A helical minibinder against hydrogenase maturation protease

The starting design is a 72-residue minibinder that lays its second and third helices against the target, a hydrogenase maturation protease from Pseudomonadota. All structures and binding outcomes here are computed from models of the complex, and none is measured.

Target sequence: MSAASGNGVRPVVVFAIGNPSRGDDAIGPLIYARLTAWLDAQGLAESFDLYEDFQLQIEHAIDLKGRQMALFIDAGDNTPGPFTFSRIAPHEGIAHTSHALPPESVLQVYRQIEGEEPPPAFVLCVRGEQFGLGKPPGAAAESHIEQAWAFLAEICHPPELAVWMKAAAVA

Starting design: NEEEREKIEEIKEEFEELKREAIDPRLALIVELAFEKGMEDVENGELTPEELEETRERAERKLEREREKAER

This is the structural model for those sequences.
Amino acid sequence: MSAASGNGVRPVVVFAIGNPSRGDDAIGPLIYARLTAWLDAQGLAESFDLYEDFQLQIEHAIDLKGRQMALFIDAGDNTPGPFTFSRIAPHEGIAHTSHALPPESVLQVYRQIEGEEPPPAFVLCVRGEQFGLGKPPGAAAESHIEQAWAFLAEICHPPELAVWMKAAAVA
Amino acid sequence: NEEEREKIEEIKEEFEELKREAIDPRLALIVELAFEKGMEDVENGELTPEELEETRERAERKLEREREKAER
């Protein structure tokens, strides 16, 4: 079966979030670049739409429509190392930081604009240690990225909801 | 300050115009929510008025992409 055609809705949407200029916040962008190249090399690119941004935006909810699964990739200093993989649900009113929009809020926006439940959604959160402006990612973050990458490559080859549901339940 | 407040009011009107240009109620709601979040961030000191303009520009680009998808 050829990849999606016509309206361009591929079954998996990925949002990779991070500011590459802020130390370990480069984790999202680094994984984005690796995943993009790897999916192409595996012949899987037509199963995925990948978006990269410094932070989640309200309008990202639009890109959830018609998907089988959604994945958010981010870094966190509160995440157990090396990374976590979890299923999430829509949630209102969470303001973890005053300028950050959590993925649960994007799912809630989807509910509001579409009047239906969003696709099953998951977060891959990679442990970061330092987020200073102008800093490269540190050695610990590089180790966490490699471990998260090994996991991500396993579940995207090919992407199947049942596999992701099991992986998130064990985590 | 007063200059920032005036700029924010101008940006607010631009968001209202953008909302009116949306091709459906879904996109109009996106514009409204984007403005509300942007204003919250300005009020909390996490976003400048210039960055709020960038929020409007980003929303406009998204609406344009959605309009293009809807057209033949």
């Amino acid at each position: 079966m050829s990849a999606a055609s016509g309206n361009g809705v591929r079954p998996v949407v990925v949002f990779a979030i991070g500011n590459p200029s802020r130390g370990d916040d480069a984790i999202g962008p680094l994984i984005y670049a690796r995943l993009t190249a790897w999916l192409d090399a595996q012949g899987l690119a037509e199963s995925f739409d990948l978006y990269e941004d410094f932070q989640l935006q309200i309008e990202h909810a639009i890109d959830l429509k018609g998907r089988q699964m959604a994945l958010f990739i981010d870094a966190g200093d509160n995440t157990p190392g090396p990374f976590t993989f979890s299923r999430i649900a829509p949630h209102e009113g969470i303001a973890h930081t005053s300028h950050a929009l959590p993925p649960e809020s994007v799912l809630q926006v989807y509910r509001q604009i579409e009047g239906e439940e969003p696709p099953p959604a998951f977060v891959l959160c990679v442990r970061g240690e330092q987020f200073g402006l102008g800093k490269p990612p540190g050695a610990a973050a590089e180790s966490h990225i490699e471990q998260a990458w090994a996991f991500l490559a396993e579940i995207c080859h090919p992407p199947e909801l049942a596999v992701w549901m099991k992986a998130a339940a064990v985590a | 300050n007063e200059e920032e407040r005036e700029k924010i009011e101008e940006i607010k009107e631009e968001f209202e115009e953008l909302k009116r240009e949306a091709i459906d109620p879904r996109l109009a709601l996106i514009v409204e929510l984007a403005f509300e979040k942007g204003m919250e961030d300005v009020e909390n000191g996490e976003l400048t008025p210039e960055e709020l303009e960038e929020t409007r520009e980003r929303a406009e680009r998204k609406l344009e992409r959605e309009r293009e998808k809807a057209e033949r």

On binder helix 2, L27, L29 and I30 cover a largely hydrophobic patch around target I58, I62 and I113. Flanking them, binder R26 pairs with target E114 and binder K37 rests on target L101. Helix 3 supplies salt bridges from R58 to target E59 and from K62 to target D63, while E46, in a binder loop, hydrogen-bonds to target S98. Below, residues belong to the binder unless marked as the target's.

Step 1. L33M replaces a helix 2 leucine that only grazes target I58, V109 and Q112. In this binder, the edit is predicted to reduce binding. Methionine sits more fully against target I58 and V109, but ordering its flexible chain may cost more than that contact returns.

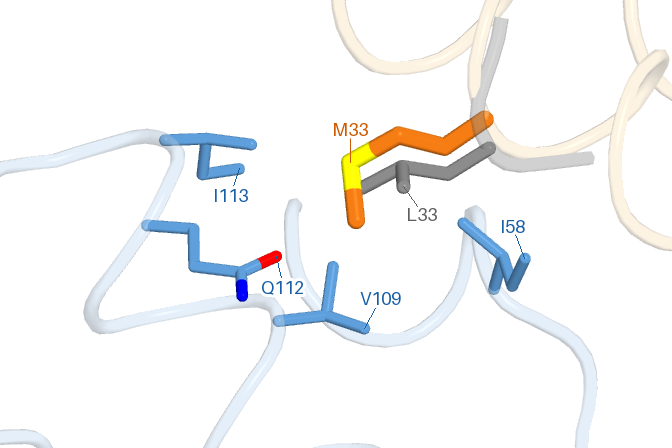
L33M, with the old side chain in gray, the new one in orange, and target I58, V109, Q112 and I113 in blue. Here and below, any dashes link polar atoms that lie close in one sampled model; a bond that most other predictions lack is treated as absent in the text.

Step 2. R26H changes the helix 2 arginine that lies against target I113 and forms a salt bridge with target E114. With histidine installed, the design is expected to be an inferior binder. H26 touches both residues and L33 gains contact with target I113, but the salt bridge gives way to a hydrogen bond. Arginine's reach and charge probably suit this acidic edge better.

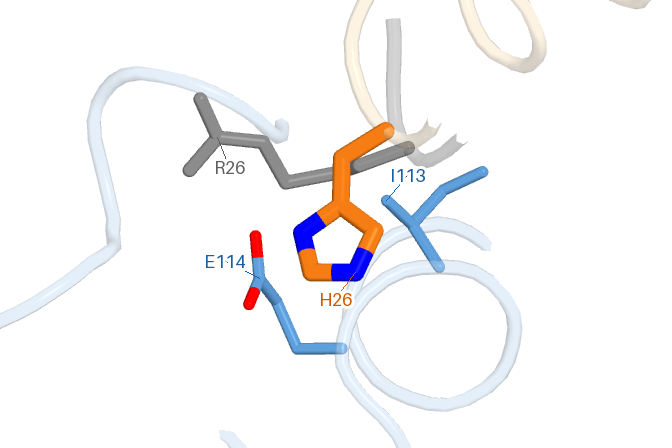
R26H beside target I113 and E114.

Step 3. E66I removes a helix 3 glutamate that rests on target I62, close to the like charge of target D63. The predicted change in binding is a large decrease. Isoleucine keeps the contact with target I62 and removes the apparent repulsion, so the contacts do not explain the loss.

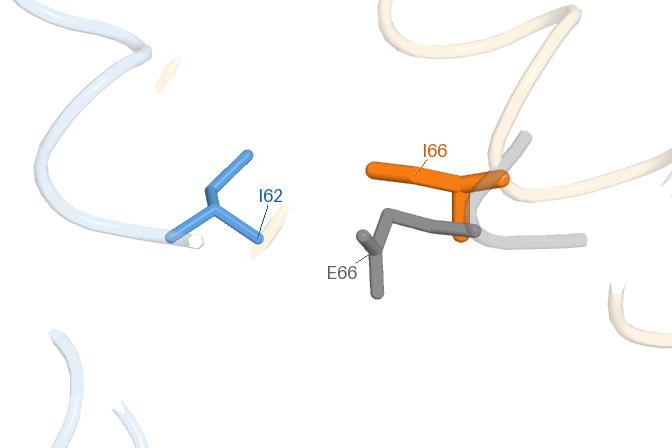
E66I beside target I62.

Step 4. A34R replaces a helix 2 alanine in faint contact with target I58. The edit sharply reduces predicted binding. The variant cannot be placed reliably on the target, possibly because a long, charged side chain does not fit beside the hydrophobic patch.

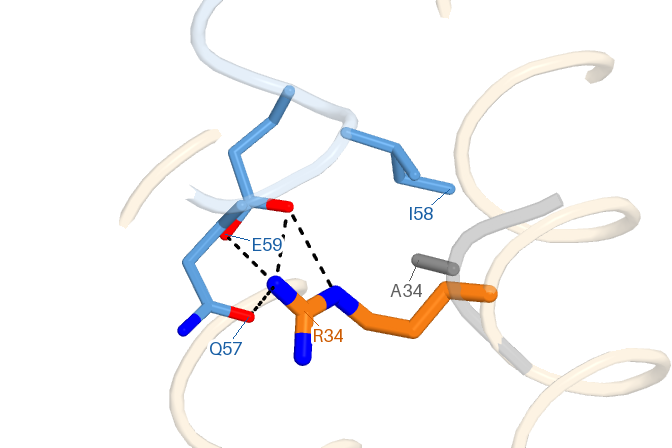
A34R with target Q57, I58 and E59.

Step 5. R65I alters a helix 3 arginine that has no consistent contact with the target. The result is predicted to be a superior binder and becomes the working design. I65 makes no lasting contact either, so the benefit may be indirect, perhaps through the binder's own packing or charge balance.

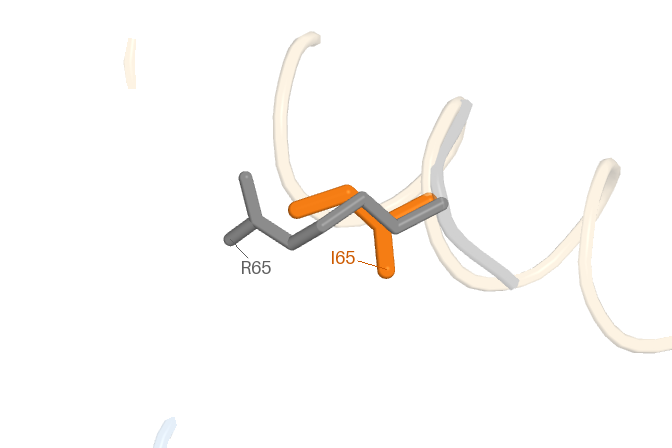
R65I, with no target residue near enough to draw.

Step 6. I30K/L33M/A34R/K62L spans both contact helices. I30 lies against target I58, E59, I62 and I113, while L33 meets target I58 and A34 brushes it. K62 contacts target E59 and I62 and pairs with target D63. The computed change is a large decrease in binding, and no dependable bound arrangement emerges. L33M and A34R were each unfavorable alone. Burying a lysine and removing a salt bridge could add to the harm, but their shares cannot be separated.

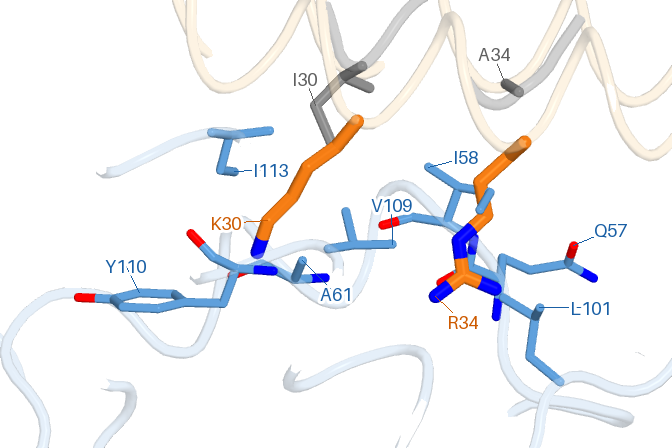
I30K and A34R, overlaid on the earlier design's pose, with target residues including I58, V109 and I113.

Step 7. A34Y again replaces the alanine that brushes target I58. In this binder, tyrosine is predicted to reduce binding greatly. The complex has no well-defined pose. Since a neutral ring fares as poorly as arginine, bulk is the likely shared problem.

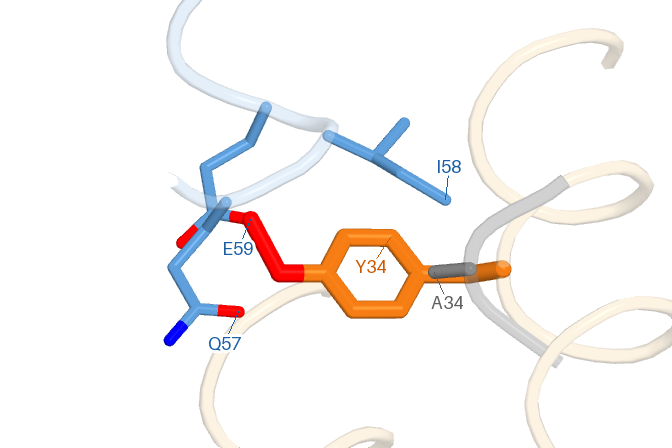
A34Y with target Q57, I58 and E59.

Step 8. A34V exchanges the same alanine, at the fringe of target I58, for valine. With it installed, the binder is expected to be superior, and the edit joins the working design. V34 now packs against target I58, suggesting room for a small hydrophobic addition where larger residues do not fit.

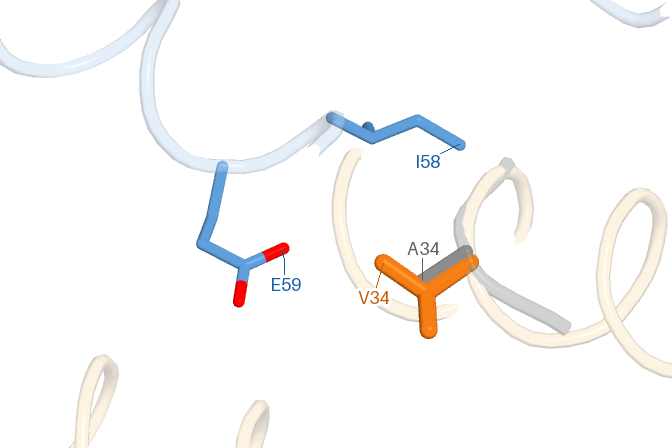
A34V beside target I58 and E59.

Step 9. L27Q/I30L/E46Y/K69R changes L27, which rests on target I62, and I30, at the center of the patch. E46 now only skims target S98 and H99, as K69 on helix 3 does target D63. Predicted binding shows a large decrease. Q27 loses target I62, and although L30 keeps its predecessor's partners, L33 loses target I58. Y46 settles on target H99, and R69 stays peripheral. Weakened hydrophobic packing is a plausible cause, though no edit is isolated.

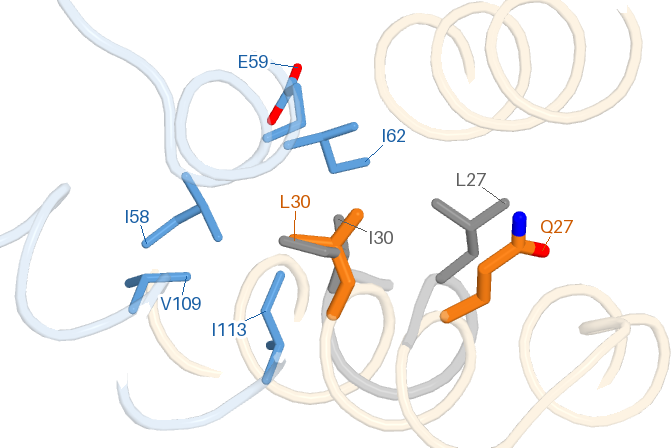
I30L and L27Q with target I58, E59, I62, V109 and I113.

Step 10. K37R/D41L/K62R/E68R edits helices 2 and 3. K37 lies on target I58 and L101 and hydrogen-bonds to the backbone of target S98, a residue D41 scarcely reaches. K62 contacts target E59, I62 and D63, while E68 has no regular partner. Together the edits boost predicted binding, and all enter the working design. R37 and R62 keep the lysines' contacts and add hydrogen bonds to the backbones of target H99 and E59, respectively. L41 rests on target S98, and R68 stays uninvolved. Arginine's extra hydrogen-bond donors may help, though the gain belongs to the whole set. It comes despite R26 losing target E114 and E66 loosening from target I62.

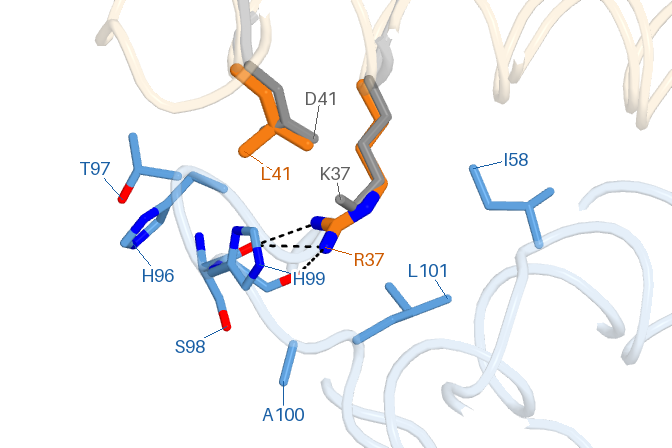
K37R and D41L with target I58 and the target loop from H96 to L101.

Step 11. L33V shortens a leucine that now sits against target I58 and V109. With valine installed, the design is predicted to be a far inferior binder. The pose shifts, and V33 meets target Q112 and I113 instead. I30 loses target I58, L29 loses target Q112, and R26 trades target I113 for its former salt bridge. Leucine's length and shape appear to keep helix 2 in register.

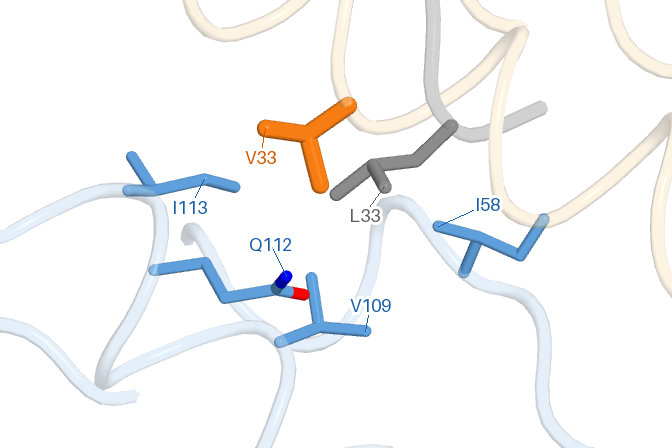
L33V with target I58, V109, Q112 and I113.

Step 12. E46N replaces the loop glutamate that lightly touches target T97, S98 and H99. The predicted change in binding is essentially none, and the working design keeps E46. Asparagine only grazes target H99, suggesting that this marginal contact does not depend on a negative charge.

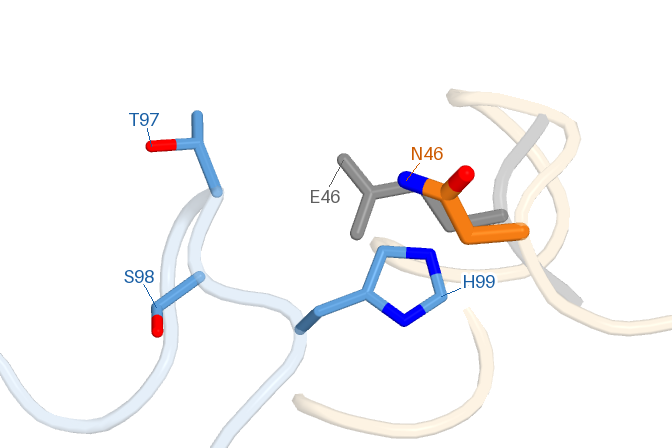
E46N near target T97, S98 and H99.

Step 13. E16A/V34A/R37Y/I65E changes V34, which contacts target I58, and R37, which lies on target I58 and L101 and bonds to the target loop's backbone. E16, on helix 1, and I65 have no stable target partners. The combination strongly reduces computed binding. A34 still meets target I58 and R26 regains its salt bridge, but Y37 keeps only the packing, without the bonds to target S98 and H99. Those bonds may matter, as may the removal of the previously favorable V34 and I65.

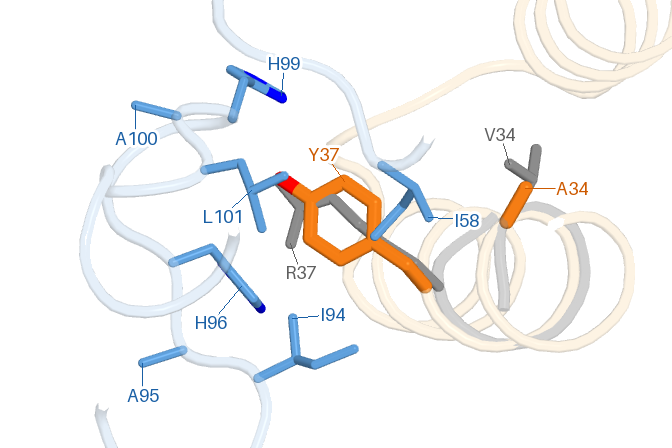
R37Y and V34A with target residues including I58, H99 and L101.

Step 14. L27M/L29K/L33A/E46D replaces three helix 2 leucines: L27 on target I62, L29 on target Q112 and I113, and L33 on target I58 and V109. E46 only skims the target loop. With these edits, the binder is expected to be inferior. M27 holds target I62, but K29 loses target Q112, and A33 and D46 make only glancing contacts. I30 loses target I58 and E59, and R37 its bond to target S98, although R26 recovers target E114. Thinner coverage of the hydrophobic patch is a likely collective cause.

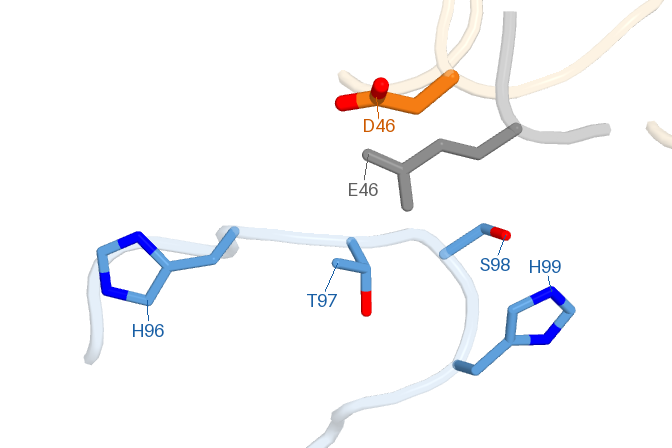
E46D near target H96, T97, S98 and H99.

Step 15. R58W replaces the helix 3 arginine that lies along target Q57 and E59, hydrogen-bonding to the first and forming a salt bridge with the second. The modelled effect on binding is a large decrease. No convincing pose is found, probably because the bulky, neutral ring cannot reproduce these polar interactions.

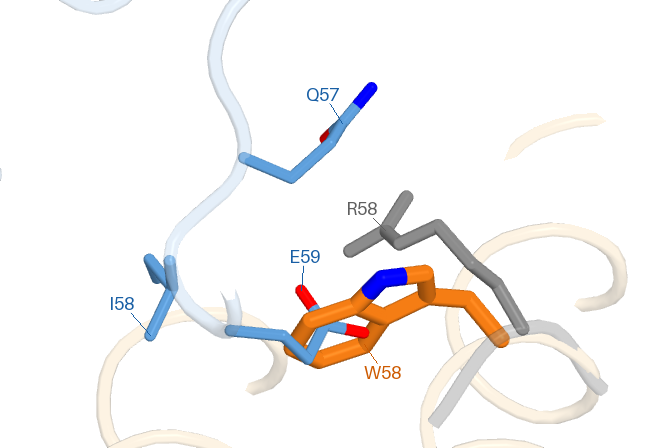
R58W, overlaid on the earlier design's pose, with target Q57, I58 and E59.

Step 16. R26Y changes an arginine whose only steady partner is now target I113. In this binder, the edit is predicted to reduce binding. Y26 keeps that contact and R37 gains a bond to the backbone of target A95, but L29 loses target Q112 and I30 loses target I58. As with histidine, a ring seems to suit this edge less well than a flexible cation, even with no salt bridge at stake.

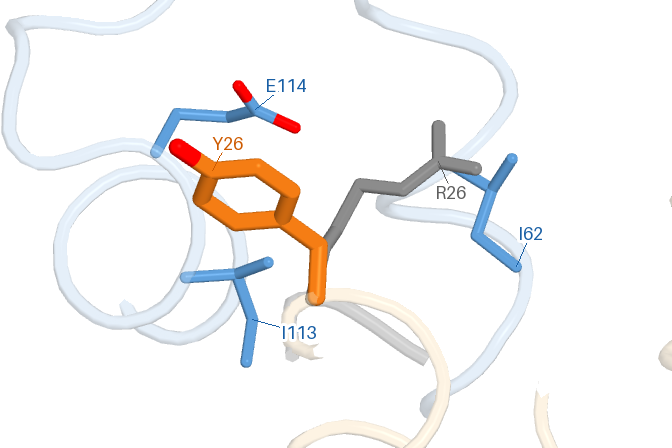
R26Y with target I62, I113 and E114.

Step 17. E66R reverses the charge of a glutamate that now just brushes target I62. With arginine installed, the design is expected to be a much poorer binder. R66 lies on target I62 and pairs with target D63, and R26 again pairs with target E114. However, R58 stops packing against target E59, and R62 loses both target I62 and its bond to the target E59 backbone. Since isoleucine was also unfavorable, E66 may help organize the basic side chains of helix 3.

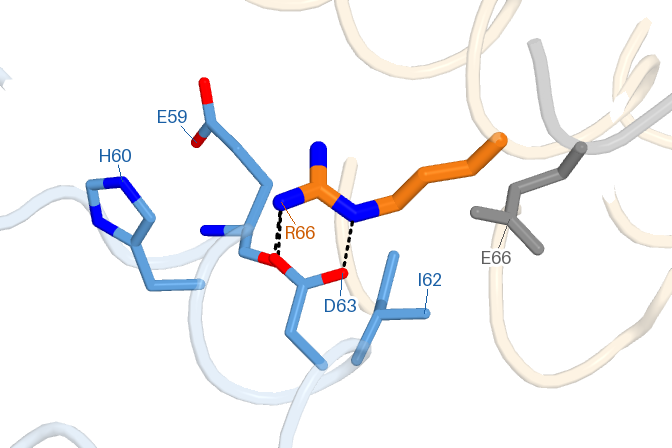
E66R with target E59, H60, I62 and D63.

The best design overall is the working design from step 10, carrying A34V/K37R/D41L/K62R/R65I/E68R. It is predicted to bind far better than the starting design, with a confidently modelled interface.

Final design: NEEEREKIEEIKEEFEELKREAIDPRLALIVELVFERGMELVENGELTPEELEETRERAERRLEIERRKAER

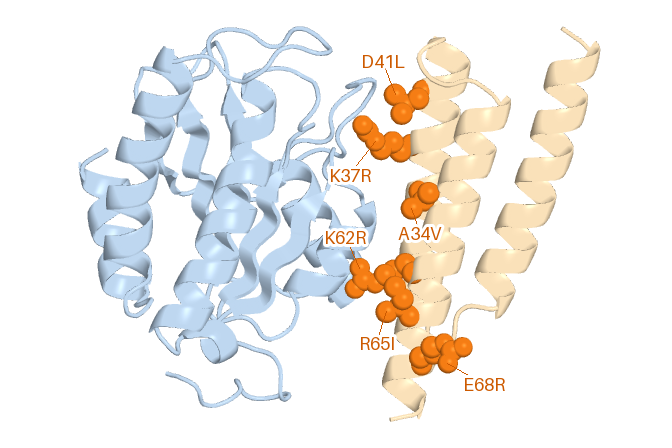
The final complex, with the target in pale blue, the binder in pale orange, and side chains that differ from the start as orange spheres.

The predictions favor a closely fitted aliphatic face on helix 2 over target I58, I62, V109 and I113: leucines at 27, 29 and 33, isoleucine at 30 and a small valine at 34. Around it, they favor arginine at 58 for target Q57 and E59. Arginines at 37, for the target loop's backbone, and at 62, for target E59 and D63, are supported as part of a set with L41 and R68. R26, I65 and E66 are also preferred, although direct contacts do not fully explain why, and position 46 tolerates asparagine. The predictions disfavor bulk at 34, rings at 26 or 58, reshaping L33 and replacing E66, even to gain a salt bridge. They also disfavor combinations that put polar residues into the hydrophobic face.